# Reading a nanobody interface, edit by edit

The starting design is a nanobody modelled against a GATA-type domain-containing protein from Bacteroidia. All structures and binding effects here come from computation rather than measurement.

Target sequence: MRYKDDPRQIVVRYPSCCAKCQTRLPKGTVAYYWPRTQTLLCDGCGEPEYRSFLSAAADEDVYAGNGNPY

Starting nanobody: QWQLVESGGGLVQAGGSLRLSCTASGFTFSNYAMGWYRQTAGNEREWVAFIYSNGETEYADSVKGRFTISRDNAKNTVYLQMNSLKPEDTAVYYCAANLGRGVTEDGRPNYWGQGTPVTVSS

A model of the two together, with the target as the first chain:
Amino acid sequence: MRYKDDPRQIVVRYPSCCAKCQTRLPKGTVAYYWPRTQTLLCDGCGEPEYRSFLSAAADEDVYAGNGNPY
Amino acid sequence: QWQLVESGGGLVQAGGSLRLSCTASGFTFSNYAMGWYRQTAGNEREWVAFIYSNGETEYADSVKGRFTISRDNAKNTVYLQMNSLKPEDTAVYYCAANLGRGVTEDGRPNYWGQGTPVTVSS
């Protein structure tokens, strides 16, 4: 089961910037969003952190008995 | 602390022009993107125009060709030149700094200035 505060890949609807490197995120750009911290990251900054989340979430789900790595 | 102060609003006839200003303090203005947004009663704020730190711009379809966003980093100020105004442009206009932090999932900032009201009469 996914949690509402989990990070996710999104397509920005409003122009924005990466919170880490400040690169441009024009409308329609793929980015990564952390609801808990209200943080938007570009692909270069966000993809590694998102993949780390997916690995940790998969381990947690297996441990908790959910059995769904996605 | 961060401050954003909008000004330049007022009453104007349809077809007229206004220039809005937003002065920032408390952060390094030249490194940050800036946006203009507007809100009518009972609706969510909508994006109008955006200017990146490098000066590149984007506009909502509803204002493209009529509105121009610009910035003066020496004055920590962003401008919105509004031409060919229509009654549907009537709203409270807000500016916001966009740092990629404190934003909604779709990229809209959560922190704003006080707003400057614009009324366009027919």

Numbering is sequential along each chain, not by an antibody scheme. The binder's CDR3 loop makes backbone hydrogen bonds to target Gln38 and Leu40, and its Glu105 and Asp106 form salt bridges with target Arg8 and Arg13, respectively. Framework Trp47 and CDR2 Phe50 cover target Tyr14, Pro15 and Ser16, while other CDR2 residues reach target Arg24, Pro26 and Lys27.

Each variant is made from and compared with the parent sequence, meaning the best design so far.

## CDR3 and the target's strands

G100S+E105D+G107P is predicted to be strongly deleterious. In the parent sequence, Gly100 pairs its backbone with target Leu40, and Glu105 reaches target Arg8, Ile10 and Tyr33. The variant cannot be placed reliably, so its contacts are unknown. Replacing the glycines may restrict the loop, and aspartate may be too short, but these effects cannot be separated.

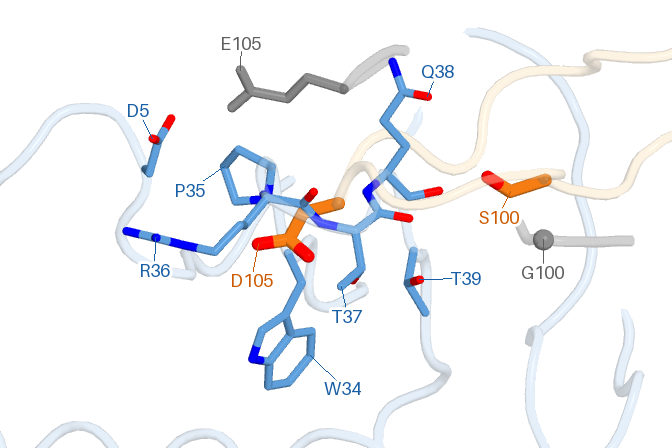
G100S and E105D laid onto the parent sequence's pose near target Trp34, Gln38 and Thr39, with old side chains gray, new ones orange and target residues blue. In every panel, a dashed line is a polar contact in that particular model; only those that persist from model to model count as bonds in the text.

With V103L, the modelled interface improves. Binder Leu103 keeps valine's backbone hydrogen bonds to target Tyr33 and Gln38 and adds packing against target Leu40, while binder Tyr37 gains contact with target Tyr14. Leucine is one carbon longer, which probably lets it reach nonpolar surface without displacing the backbone. V103L is carried forward.

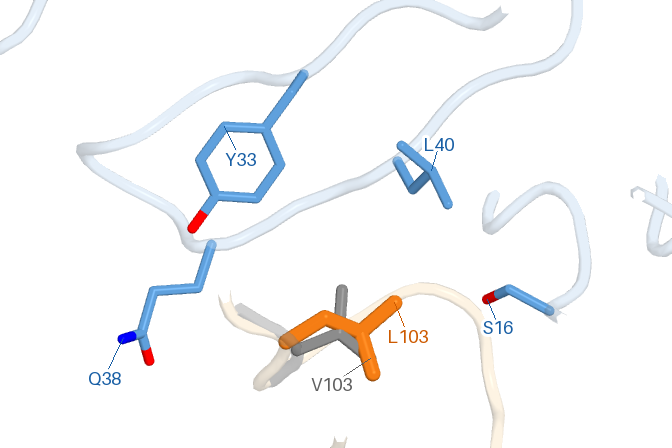
V103L among target Ser16, Tyr33, Gln38 and Leu40.

The modelled interface deteriorates with G100I+G102W+D106Y. Binder Ile100 rests against target Ala19 and Gln22 but loses the backbone bond to Leu40. Binder Trp102 keeps its backbone bond to target Gln38, and Tyr106 gains packing on target Ile10 while giving up the Arg13 salt bridge. Binder Arg101 and Asn110 also lose contacts, suggesting a shifted loop, though this variant alone cannot identify the edit responsible.

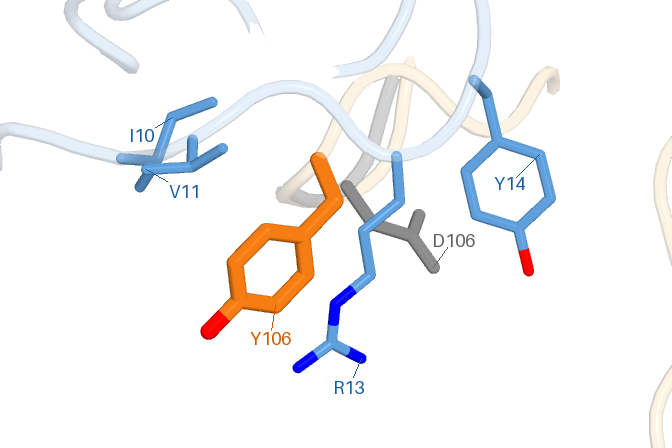
D106Y beside target Ile10, Arg13 and Tyr14.

For N98W, the predicted effect is severely deleterious. Binder Asn98 both touches and hydrogen-bonds to target Ser16, whereas the tryptophan variant has no dependable binding pose. The large indole ring probably does not fit a space that suits a small polar amide.

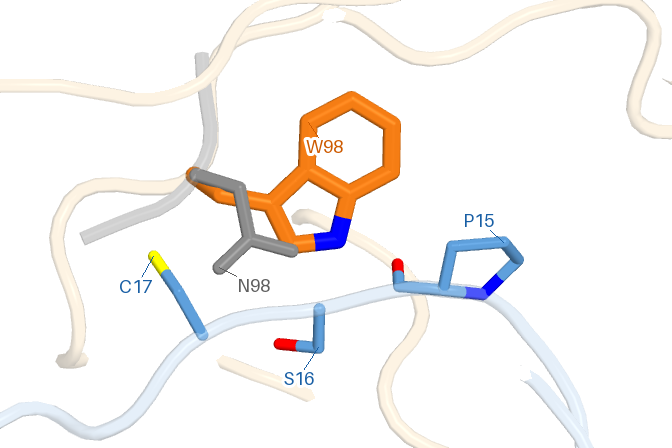
N98W next to target Pro15, Ser16 and Cys17.

L103D makes the modelled interface deteriorate sharply. Binder Asp103 retains the backbone bond to target Tyr33, but loses both the packing on Leu40 and the backbone pairing with Gln38. Burying a carboxylate beside nonpolar atoms is costly, which may explain why even a backbone contact gives way.

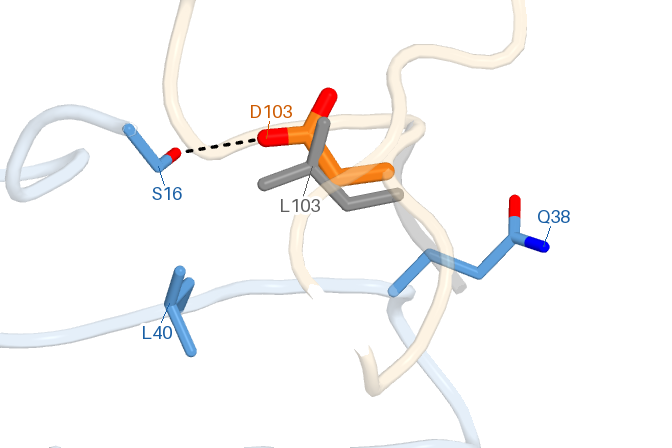
L103D with target Ser16, Gln38 and Leu40.

The combination L99G+L103S+N110A is predicted to be deleterious. Backbone bonds at binder positions 99 and 103 survive, but Ser103 no longer packs against target Leu40, and Ala110 lacks the hydrogen bond to target Gln38. The salt bridge from binder Asp106 to target Arg13 also disappears. Preserving those backbone bonds is apparently not enough when side-chain contacts thin out.

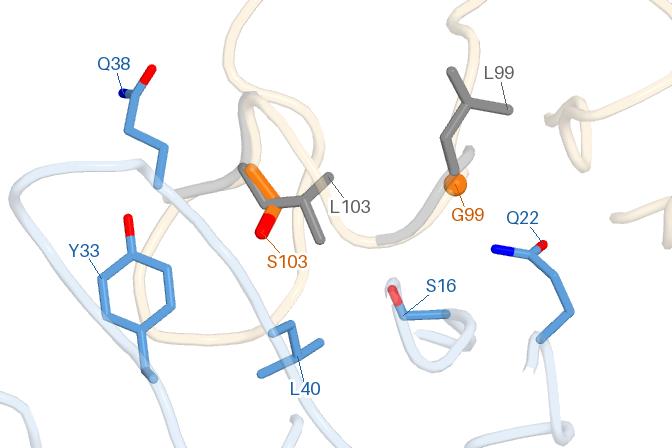
L103S and L99G near target Gln22, Tyr33, Gln38 and Leu40.

## CDR2 and the surface around target Pro15 and Arg24

Under F50N, the modelled interface deteriorates. Binder Phe50 lies against target Pro15 and Ser16, and asparagine exchanges that packing for a hydrogen bond to the Pro15 backbone. Binder Glu58 gains a salt bridge with target Arg24, but framework contacts with target Tyr14 are lost. Aromatic rings stack well on proline, and the new polar contacts seem insufficient compensation.

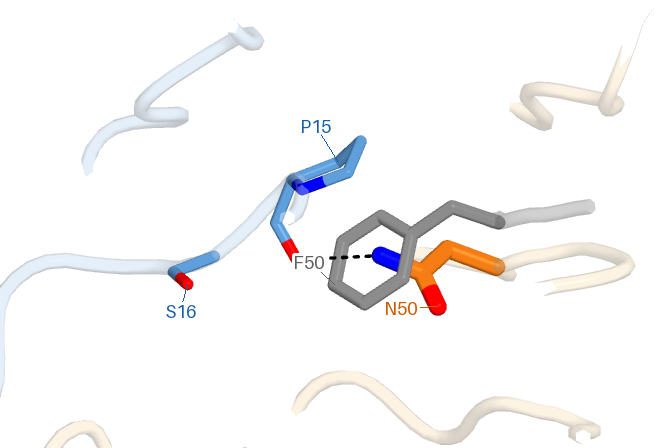
F50N facing target Pro15 and Ser16.

A strongly deleterious effect is predicted for E58R+L103N+R108K. In the parent sequence, Glu58 meets target Pro15, Pro26 and the Lys27 backbone, Leu103 meets target Leu40, and Arg108 meets target Tyr14. No trustworthy pose emerges for the variant. A positive charge near target Lys27 and a polar amide near target Leu40 are both plausible causes.

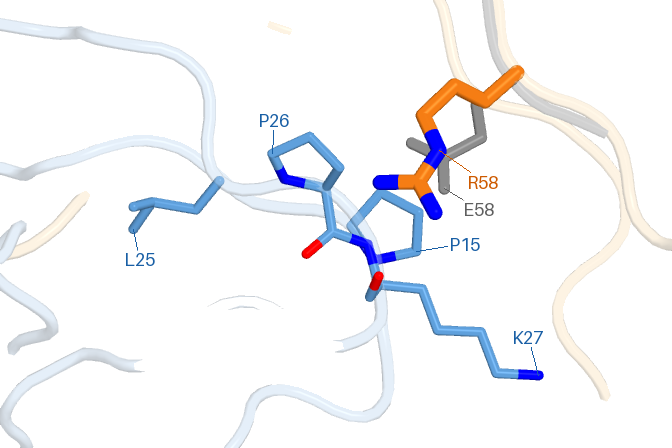
E58R overlaid on the parent sequence's pose, with target Pro15, Pro26 and Lys27.

E56D is predicted to be essentially neutral. Binder Asp56 keeps both the packing and the salt bridge with target Arg24, although binder Arg101 loses contact with target Ala19. The flexible arginine can probably accommodate either length of acid. The parent sequence keeps Glu56.

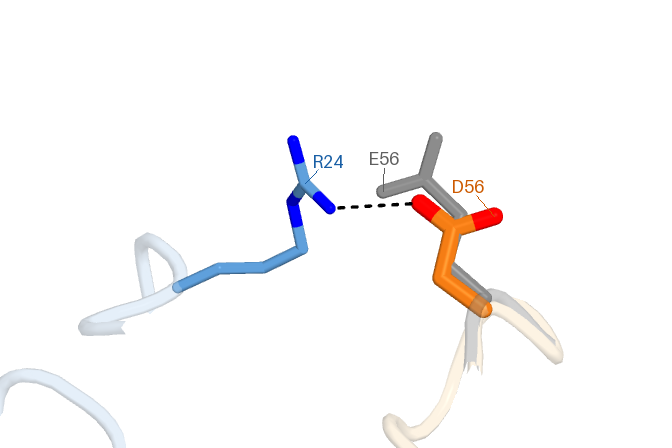
E56D alongside target Arg24.

## CDR3 around target Ile10, Tyr14 and Gln38

With G107R, the prediction is deleterious. Binder Gly107 only grazes the target, whereas arginine packs against target Ile10, Tyr33 and Leu40. However, binder Glu105 loses its packing on Ile10, and binder Tyr37 and Arg45 lose their contacts with target Tyr14. The new side chain seems to gain its place at the expense of existing interactions.

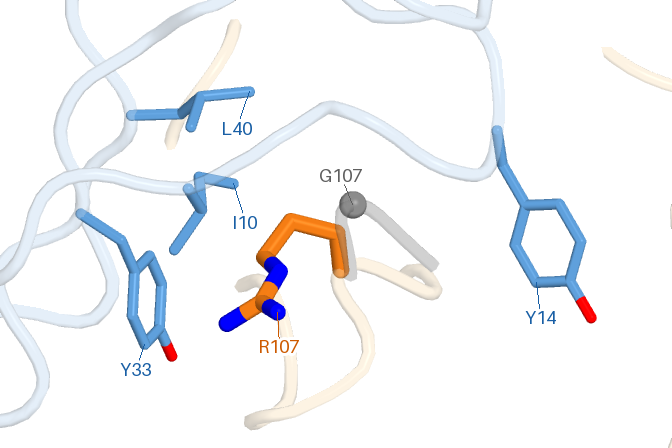
G107R amid target Ile10, Tyr14, Tyr33 and Leu40.

D106Y, now on its own, is predicted to be beneficial. Binder Tyr106 preserves the backbone bonds to target Arg13 and Tyr14, and its packing moves from Arg13 and Tyr14 to Ile10 and Arg13. The salt bridge goes, while binder Glu105 gains a backbone bond to target Tyr33. Covering nonpolar surface with a ring may be worth more here than pairing charges.

D106Y joins the parent sequence. The earlier result for G100I+G102W+D106Y therefore points to one or both glycine replacements.

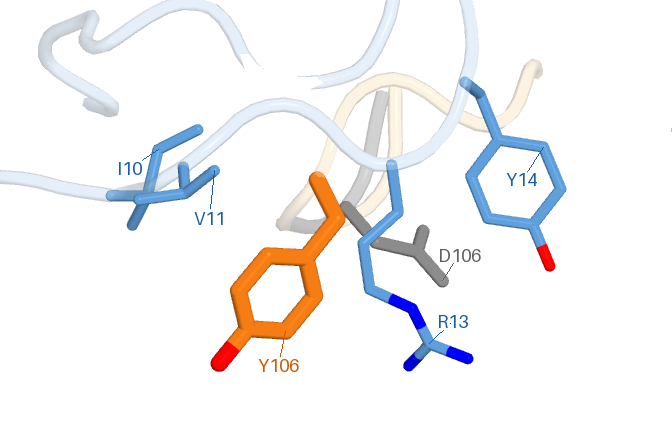
D106Y with target Ile10, Val11, Arg13 and Tyr14.

The modelled interface deteriorates greatly with G100K+R101S+N110S. Binder position 100 loses its backbone pairing with target Leu40, position 101 its packing on target Ala19, and position 110 its hydrogen bond to target Gln38. All three replacements merely skim the surface. Isoleucine at 100 loses the same backbone bond, suggesting that it depends on glycine, although no variant isolates that position.

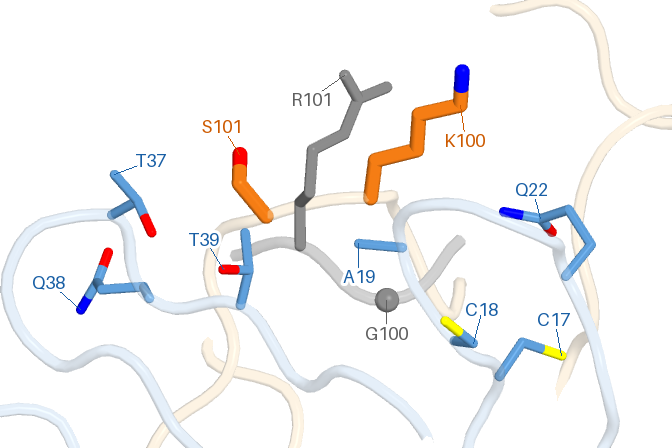
G100K and R101S near target Ala19, Gln22, Gln38 and Thr39.

Y52F+L99Y+R108Q is predicted to be deleterious. The contacts hardly change: Phe52 still lies against target Cys17 and Arg24, Tyr99 against target Gln22, and Gln108 against target Tyr14. Binder Glu105 loses its backbone bond to target Tyr33, but the contacts offer no clear explanation.

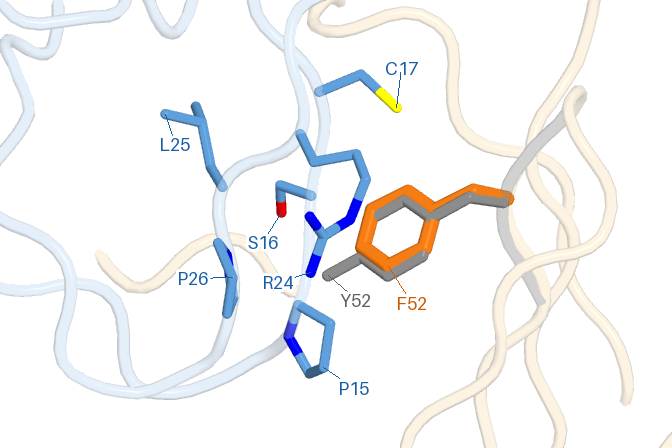
Y52F beside target Cys17, Arg24 and Pro26.

With L99G+T104E+N110T, the modelled interface improves. Binder Gly99 keeps its backbone bond to target Gln22 without leucine's packing. Glu104, like the threonine before it, only brushes target Tyr33, and Thr110 gives up the hydrogen bond to target Gln38. Binder Glu105 again loses its bond to Tyr33.

The gains lie at target Tyr14, which acquires packing from binder Tyr106 and a hydrogen bond from binder Arg108. The loop may settle differently, though no single edit can be credited. All three are carried forward.

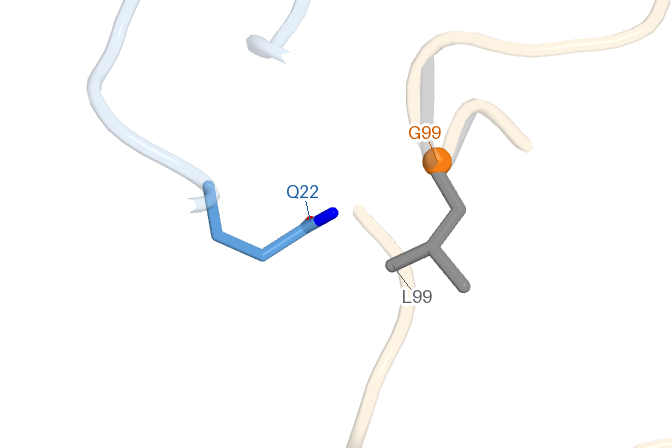
L99G next to target Gln22.

## CDR2 and CDR3 around target Ser16 and Cys17

For Y52E+G99H+E105Q, the prediction is strongly deleterious. The edits remove the binder ring that covers target Cys17 and Arg24, add bulk near target Gln22, and neutralize the partner of target Arg8. The variant's placement is too uncertain to read new contacts, so any of these changes could contribute.

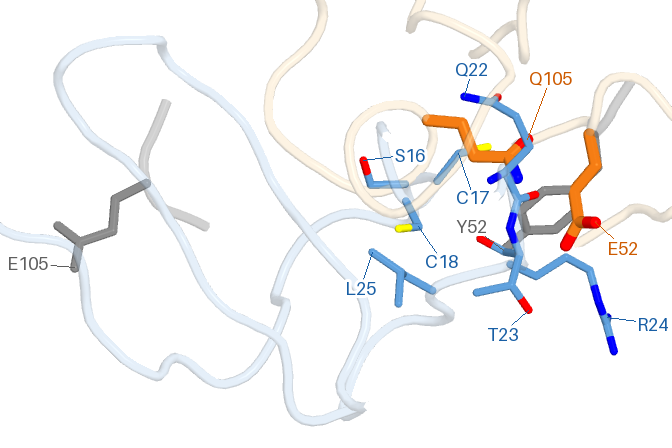
Y52E and E105Q superimposed on the parent sequence's pose, with target Cys17, Gln22 and Arg24.

A beneficial effect is predicted for S53P+G102K+R108L. Binder Pro53 lightly touches target Cys17, where serine has no consistent contact, and Lys102 keeps the backbone pairing with target Gln38. Leu108 still packs against target Tyr14, though without arginine's hydrogen bond. Binder Trp47 loses contact with target Lys27, but the unedited Asn98 gains hydrogen bonds to the backbone of target Pro15 and Cys17.

Proline may stiffen CDR2, and leucine may suit the tyrosine ring, but their contributions are not isolated. All three edits enter the parent sequence.

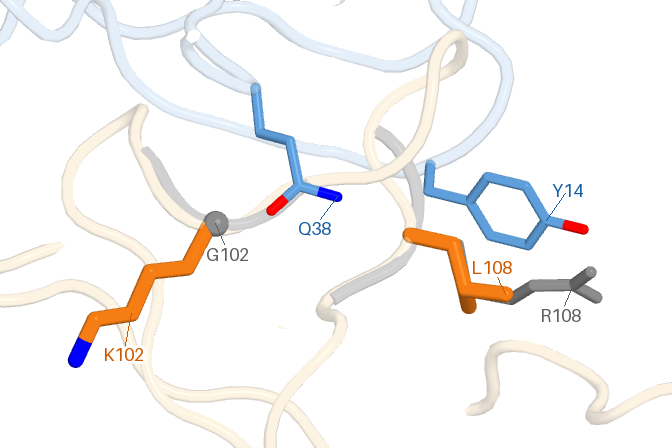
G102K and R108L with target Tyr14 and Gln38.

Y52N causes the modelled interface to deteriorate. Binder Tyr52 covers target Cys17 and Arg24, whereas asparagine makes no lasting contact. Binder Phe50 and Glu58 pick up contacts with Arg24, but hydrogen bonds from Glu58 to target Lys27 and from Asn98 to target Cys17 disappear. The ring probably helps position its neighbours as well as supplying its own packing.

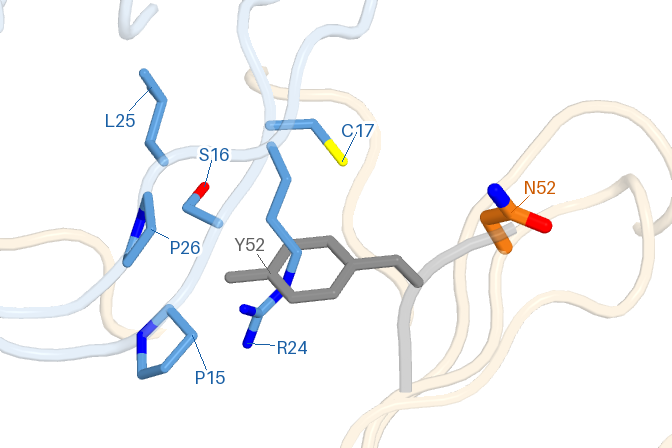
Y52N near target Ser16, Cys17 and Arg24.

F50Y+E58I+L103S is predicted to be highly deleterious. It adds a hydroxyl to the ring against target Pro15, removes the carboxylate that bonds to the target Lys27 backbone, and shortens the side chain facing target Leu40. No reliable pose results. The outcome agrees with other polar replacements at binder position 103, but cannot be assigned to that edit alone.

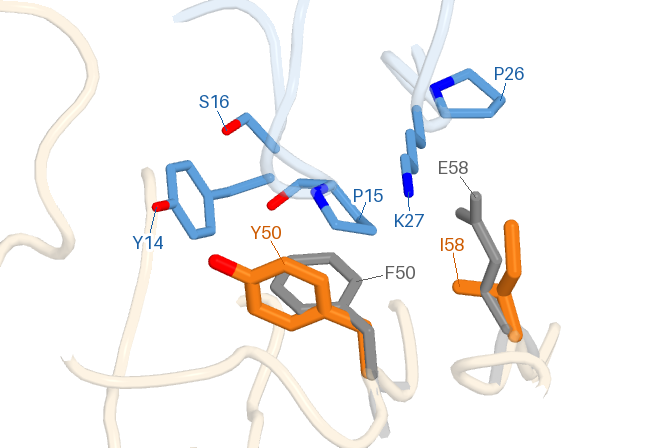
E58I and F50Y placed on the parent sequence's pose, near target Pro15, Ser16, Pro26 and Lys27.

With E58T+N98V+T110L, the modelled interface deteriorates. Binder Thr58 still touches target Pro15 but no longer reaches Pro26 or Lys27. Val98 stays against target Ser16 but loses the hydrogen bonds to Pro15, Ser16 and Cys17. New packing between binder Leu110 and target Gln38 apparently does not offset these losses.

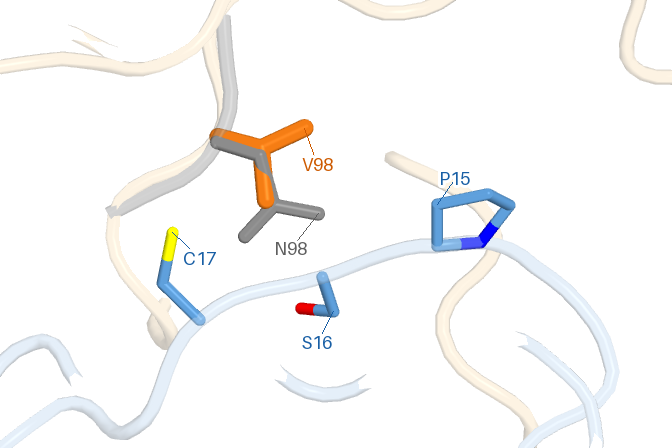
N98V facing target Pro15, Ser16 and Cys17.

## The interface as a whole

The best design overall carries S53P+L99G+G102K+V103L+T104E+D106Y+R108L+N110T. Its modelled interface improves greatly on the starting design and is predicted with confidence.

Final sequence: QWQLVESGGGLVQAGGSLRLSCTASGFTFSNYAMGWYRQTAGNEREWVAFIYPNGETEYADSVKGRFTISRDNAKNTVYLQMNSLKPEDTAVYYCAANGGRKLEEYGLPTYWGQGTPVTVSS

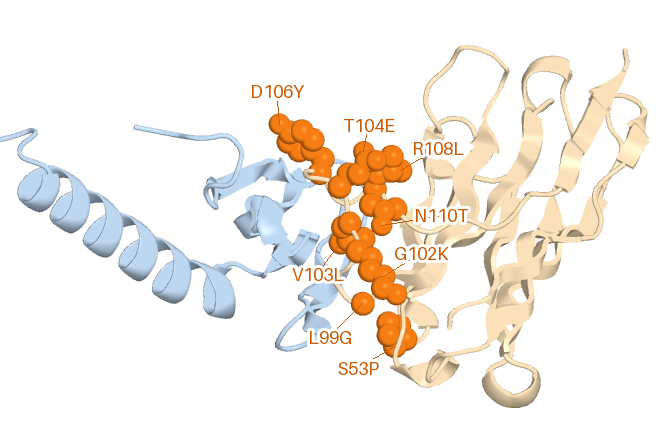
The whole final complex, with the target pale blue, the binder pale orange and side chains that differ from the start as orange spheres.

Against this target, the predictions favor a CDR3 that pairs its backbone with target Gln38, Leu40, Arg13 and Tyr14 while covering nearby nonpolar surface. The clearest preferences, each shown by a single edit, are leucine at binder position 103 against target Leu40 and tyrosine at 106 against target Ile10 and Arg13. They also favor aromatic Phe50 and Tyr52 in CDR2, and the compact, polar Asn98 beside target Ser16. Either acid serves at binder position 56.

Combined edits give weaker support for keeping binder Gly100, Glu58 and Glu105. They also suggest that positions 99, 102, 108 and 110 accept some change, depending on the edits that accompany it.

The predictions argue against polar or charged residues at binder position 103, small polar replacements for the CDR2 rings, and bulky side chains at 98 or 107. On this surface, a new contact is unlikely to help if it costs the packing and backbone hydrogen bonds around it.